# Mutating a minibinder against a heavy metal sensor kinase

The target comes from a heavy metal sensor signal transduction histidine kinase of Candidatus Woykebacteria and may be a single domain: MKKLLIEWKHFDKEGETCSRCNETGVHIKQSIRELKTPLLKKGIEIQLRETKLTEDQMDKSNSLLFNGVPIEDVLNEVSVLRNTCNSCGDLTGNPCECRAVQTDNVTHDDIPKEIVKQAILSSIS

The starting design is a 64-residue minibinder: MELVEEIKLKDGRSVFLHKPKGRYYEFDIKENPDSNTSVYHIIDGKSKTLEEGKEKIRKYLEEQ

The site has two parts. A target strand, from Gln47 to Lys52, pairs with the binder's fourth strand through backbone hydrogen bonds. Beside it, a basic patch around a target helix presents Lys29, Arg33 and Lys36 to the binder's third strand and the loop after its fourth.

The structures, and every verdict on whether binding rises, falls or holds, are computed rather than measured. Each variant is compared with its parent, the best design so far.

## 1. D28E and V39T

With D28E and V39T, predicted binding is stronger, and both carry forward. On the binder's third strand, Glu28 keeps the salt bridges to target Lys29 and Arg33, and its longer side chain also packs against Lys29. Binder Thr39 rests on target Gln47 as valine did. The extra reach may help, but the two mutations are not separated.

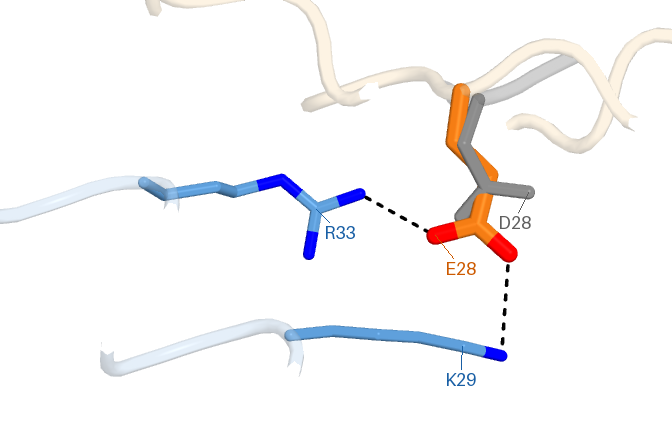
D28E with target Lys29 and Arg33, showing the old side chain in gray, the new in orange and target residues in blue. These views use one predicted model apiece and draw its polar contacts as dashes; the discussion ignores those that don't recur across predictions.

## 2. E28Q, S35T and N36D

E28Q, S35T and N36D lower predicted affinity sharply, so the parent stays. The variant cannot be placed reliably on the target. Glutamine removes the charge that paired with target Lys29 and Arg33, while the other mutations alter the binder loop beside target Lys52. Either disturbance could be responsible.

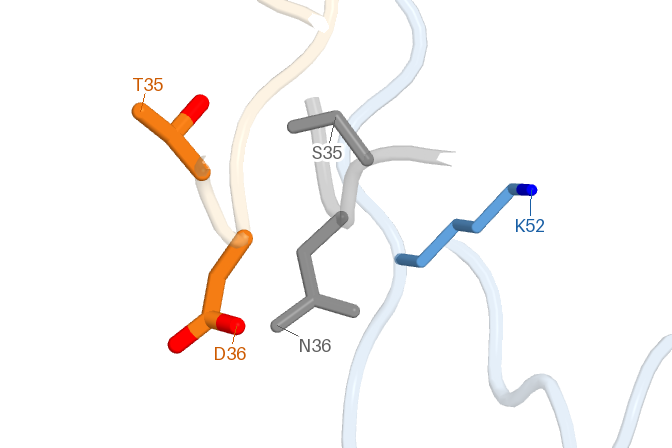
N36D and S35T beside target Lys52.

## 3. P33L, I42L and I43P

The predicted effect of P33L, I42L and I43P is positive, making this the new parent. Binder Leu33 grazes target Arg49, and Leu42 retains isoleucine's contacts with target Lys29, Ile32, Arg33 and Lys36. Binder Pro43 gains a backbone hydrogen bond to target Arg33, perhaps because proline restrains the loop. The gain comes despite lost packing on target Gln47 and lost salt bridges from binder Glu28 to target Arg33 and binder Lys30 to target Glu50.

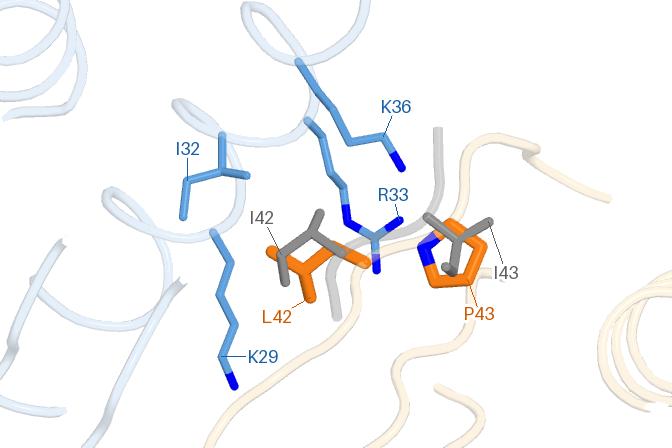
I42L and I43P with target Lys29, Ile32, Arg33 and Lys36.

## 4. F27Y and D44S

F27Y and D44S weaken predicted binding and are dropped. Binder Tyr27 preserves the backbone hydrogen bond to target Arg33, but Ser44 only brushes target Thr37, where aspartate made a hydrogen bond. That loss or the added tyrosine hydroxyl may outweigh the recovered packing on target Gln47.

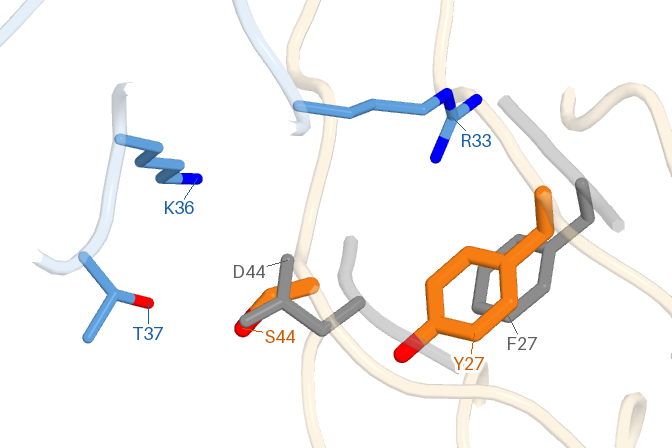
D44S and F27Y with target Arg33, Lys36 and Thr37.

## 5. S38K

S38K alone makes predicted binding much weaker, and serine stays. Binder Ser38 lies in the pairing strand, bonded backbone to backbone with target Glu50, and the lysine variant has no dependable docking arrangement. A neighboring acid might seem to invite lysine, but its length and charge may fit poorly on a surface that also carries target Lys52.

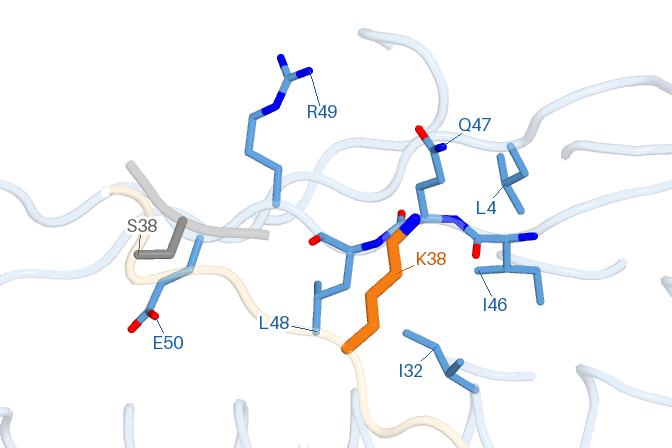
S38K in an overlay with target Leu4, Ile32, Ile46, Gln47, Leu48, Arg49 and Glu50.

## 6. P20F

P20F raises predicted affinity and is kept. Neither residue, on the binder's second strand, makes a lasting target contact. Elsewhere, binder Met1 now packs against target Val26, and binder Asp44 loses its hydrogen bond to target Thr37. The benefit may be indirect: phenylalanine restores a backbone NH and generally suits a sheet better than proline.

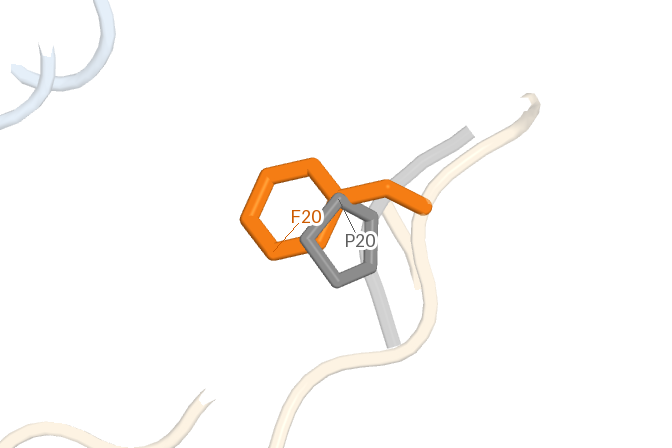
P20F, with no target residue close enough to draw.

## 7. E28D and G53A

Together, E28D and G53A have a negative predicted effect, leaving the parent in place. Binder Asp28 forms salt bridges with target Lys29 and Arg33 but no longer packs against Lys29, and binder Lys30 regains its bridge to target Glu50. Position 53, in the binder's helix, stays off the interface. Extra salt bridges evidently do not guarantee a better prediction.

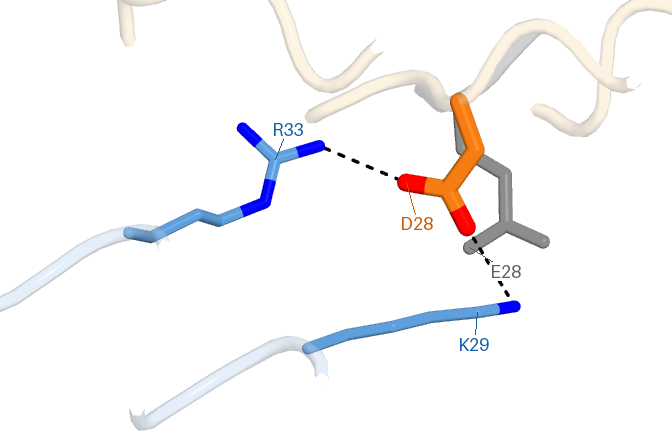
E28D beside target Lys29 and Arg33.

## 8. E28D

By itself, E28D also lowers predicted affinity and is not adopted. The salt bridge to target Lys29 survives, but the packing against it goes. In this pose, glutamate's extra methylene appears useful for lying along the lysine side chain.

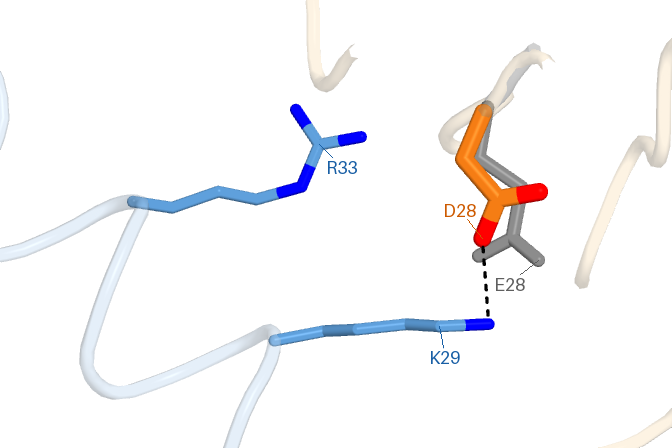
The E28D mutation with target Lys29 and Arg33.

## 9. L33D, N36Q and T37E

Predicted binding is far weaker with L33D, N36Q and T37E, and none is retained. No convincing complex emerges. In the parent, binder Thr37 packs against target Arg49, Leu33 grazes it, and Asn36 both packs and hydrogen bonds with target Lys52. Acids near an arginine look attractive, but these mutations may disrupt the fit at this end of the paired strands.

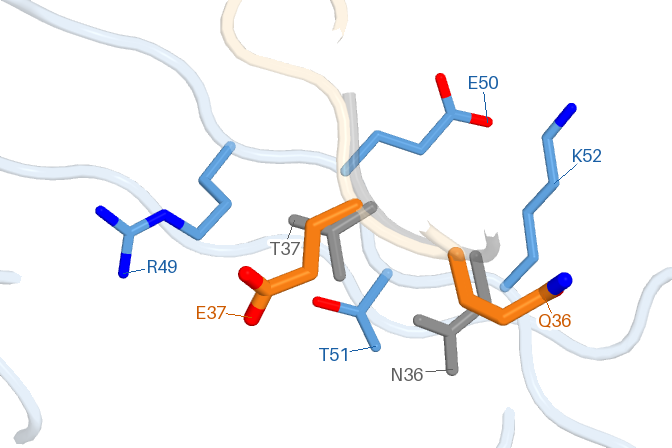
N36Q and T37E with target Arg49, Glu50, Thr51 and Lys52.

## 10. E26D and E28D

Shortening two acids, E26D and E28D, strengthens predicted binding and gives a new parent. The binder shifts: its residue 26 trades target Arg33 for a salt bridge with Lys36, and its Asp28 has no persistent contact. Along the target strand, Arg49 gains packing from binder Leu33 and a hydrogen bond from binder Thr39, while Gln47 bonds to binder His41.

Binder Lys30 also leaves the like charge of target Lys52, although Met1 loses its packing and Phe27 its backbone bond to the target. Since E28D alone was unfavorable, E26D probably enables the gain, by itself or in combination.

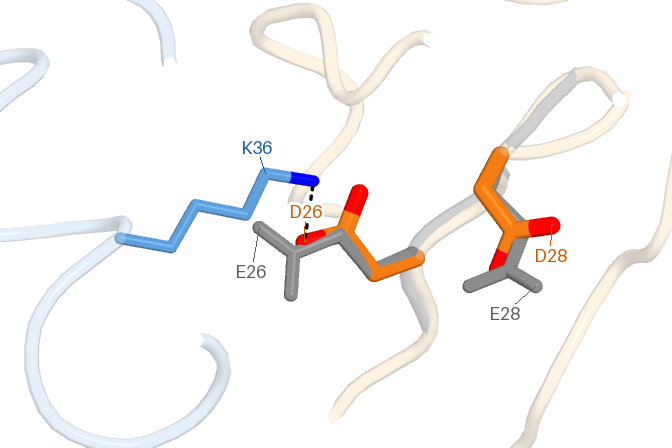
E26D and E28D in an overlay with target Lys36.

## 11. M1L, F20A and D26S

M1L, F20A and D26S have a strongly negative predicted effect and are discarded. The variant's placement is uncertain. In the shifted parent, binder Phe20 lies against target Arg33 and binder Asp26 pairs with target Lys36, while Met1 is free of the target. Removing both ring and charge plausibly loosens the hold on the helix.

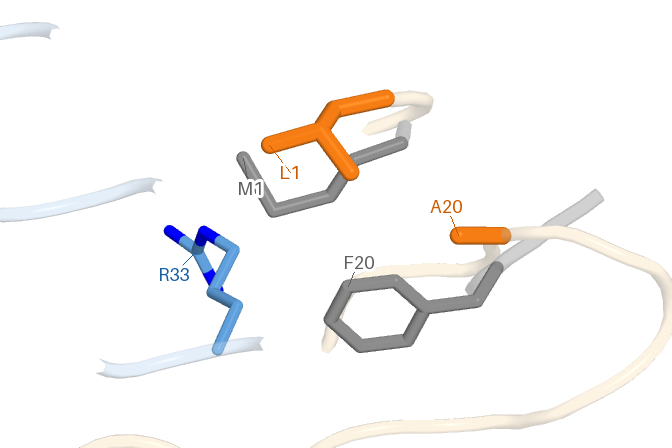
M1L and F20A in an overlay with target Arg33.

## 12. K30R, K46H and L50E

Predicted affinity falls steeply with K30R, K46H and L50E, so the parent stands. None of the new side chains holds a target contact, and of the old ones only binder Lys46 skimmed target Thr37. Binder Asn36 loses packing on target Lys52, while binder Leu42 gains it on target Ile32. These small changes do not explain so large a drop.

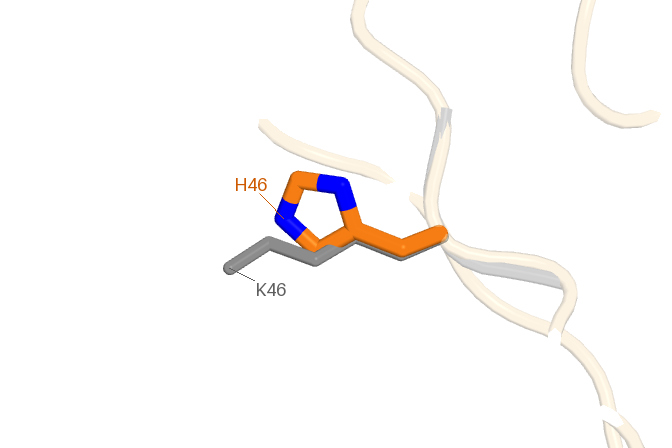
K46H in an overlay, with no target residue near enough to draw.

## 13. L50E

L50E alone greatly weakens predicted binding, and leucine remains. Leu50 sits in the binder's helix without engaging the target, yet the variant finds no reliable bound position. The leucine may support the binder's own fold in a way a charged residue cannot. This mutation could account for the previous result too.

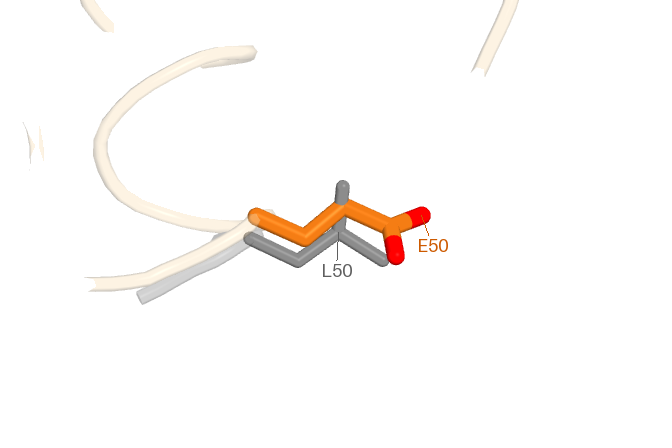
L50E in an overlay, with no target residue within drawing range.

## 14. P43I

P43I gives much lower predicted affinity and is set aside. The backbone hydrogen bond from this position, now to target Lys36, persists, but the binder moves. Its Asp26 and Asp28 bridge to target Arg33, while the hydrogen bonds to target Arg49 and Gln47 and the packing on Lys52 disappear. Proline may shape the loop so that those strand contacts can form.

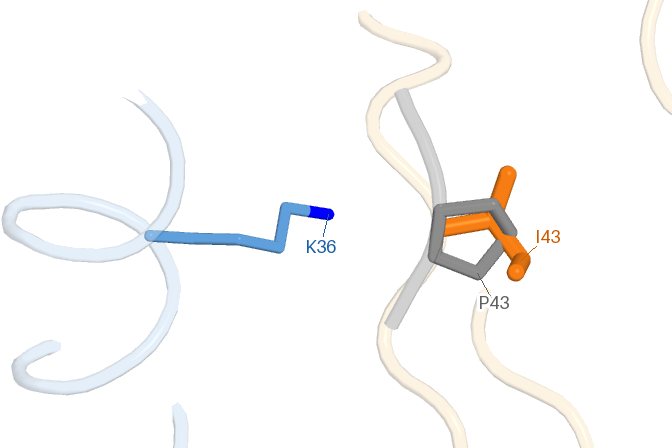
P43I in an overlay with target Lys36.

## 15. S38Y, P43F and K46V

With S38Y, P43F and K46V, predicted binding is far weaker, and the parent is unchanged. Binder Tyr38 keeps the backbone pairing with target Glu50 and packs against Lys52, but Phe43 loses the backbone bond to target Lys36, and Val46 is out of contact. The pose shifts, giving binder Asp28 salt bridges while breaking those links that join binder Asp26 to target Lys36 and binder Thr39 to target Arg49. Losing proline is a plausible contributor, though it is not isolated here.

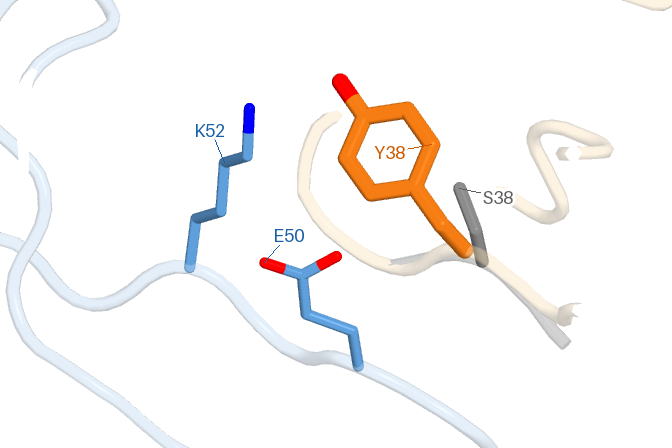
S38Y with target Glu50 and Lys52.

## 16. K30R and G53A

K30R and G53A leave predicted binding essentially unchanged and are not carried forward. Neither binder position engages the target before or after, so these modest substitutions appear to be tolerated.

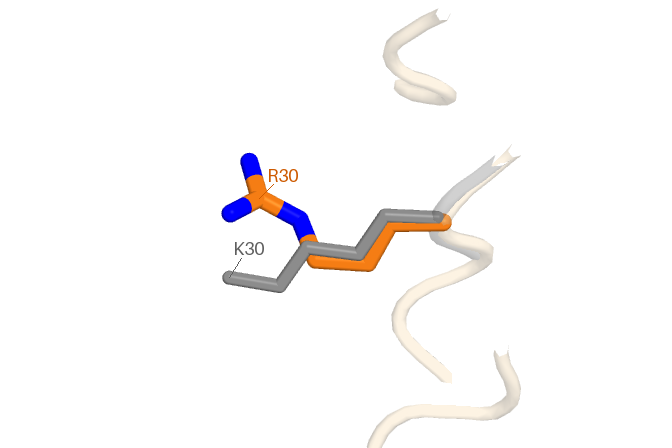
K30R, with no target residue close enough to show.

## 17. F27Y and P43N

The predicted effect of F27Y and P43N is strongly negative, and the parent is kept. Binder Tyr27 merely grazes target Arg33, and Asn43 loses the backbone bond to target Lys36. As the pose shifts, binder Asp26 switches from target Lys36 to Arg33, and binder Leu33 and Thr39 release target Arg49. This resembles the other proline replacements, although F27Y may contribute.

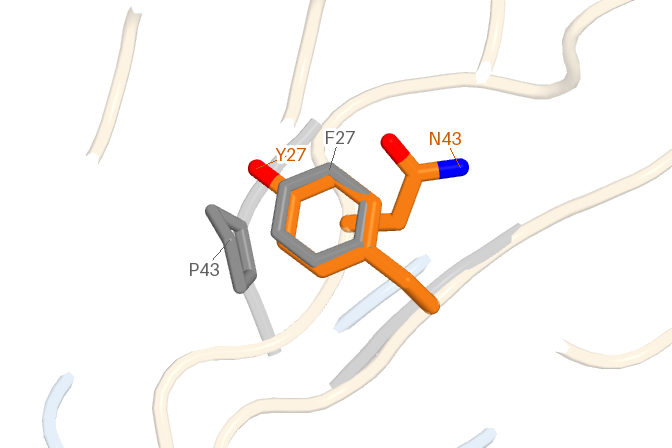
P43N and F27Y in an overlay, with no target residue near enough to show.

## The best design and what the target wants

Variant 10 is the best overall: MELVEEIKLKDGRSVFLHKFKGRYYDFDIKENLDSNTSTYHLPDGKSKTLEEGKEKIRKYLEEQ

It carries P20F, E26D, P33L, V39T, I42L and I43P, with position 28 back at aspartate. Its modelled interface is confident, and its predicted binding is much stronger than the starting design's.

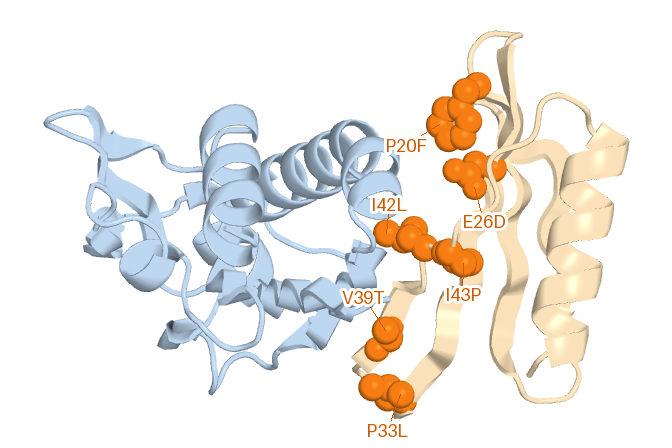
The final complex, with the target pale blue, the binder pale orange and side chains that differ from the start as orange spheres.

The predictions favor backbone pairing of binder Asn36, Ser38 and Tyr40 with target Lys52, Glu50 and Leu48, with a small side chain at 38. Polar side chains reinforce it, binder Thr39 bonding to target Arg49 and binder His41 to target Gln47, while binder Leu33 and Thr37 offer Arg49 uncharged packing surfaces.

Against the helix, they favor an aromatic ring at binder position 20 on target Arg33, a short acid at 26 for target Lys36, and an aliphatic side chain at 42 against target Lys36 and Ile46. Proline at 43 presents its backbone to target Lys36, and binder Asp44 rests on target Leu40.

The predictions argue against lysine at binder position 38, glutamate in place of Leu50, and replacing Pro43. Less certainly, since those mutations came in groups, they disfavor acids at 33, 36 and 37. Extra salt bridges to the basic patch appear a poor trade when they cost contacts along the target strand.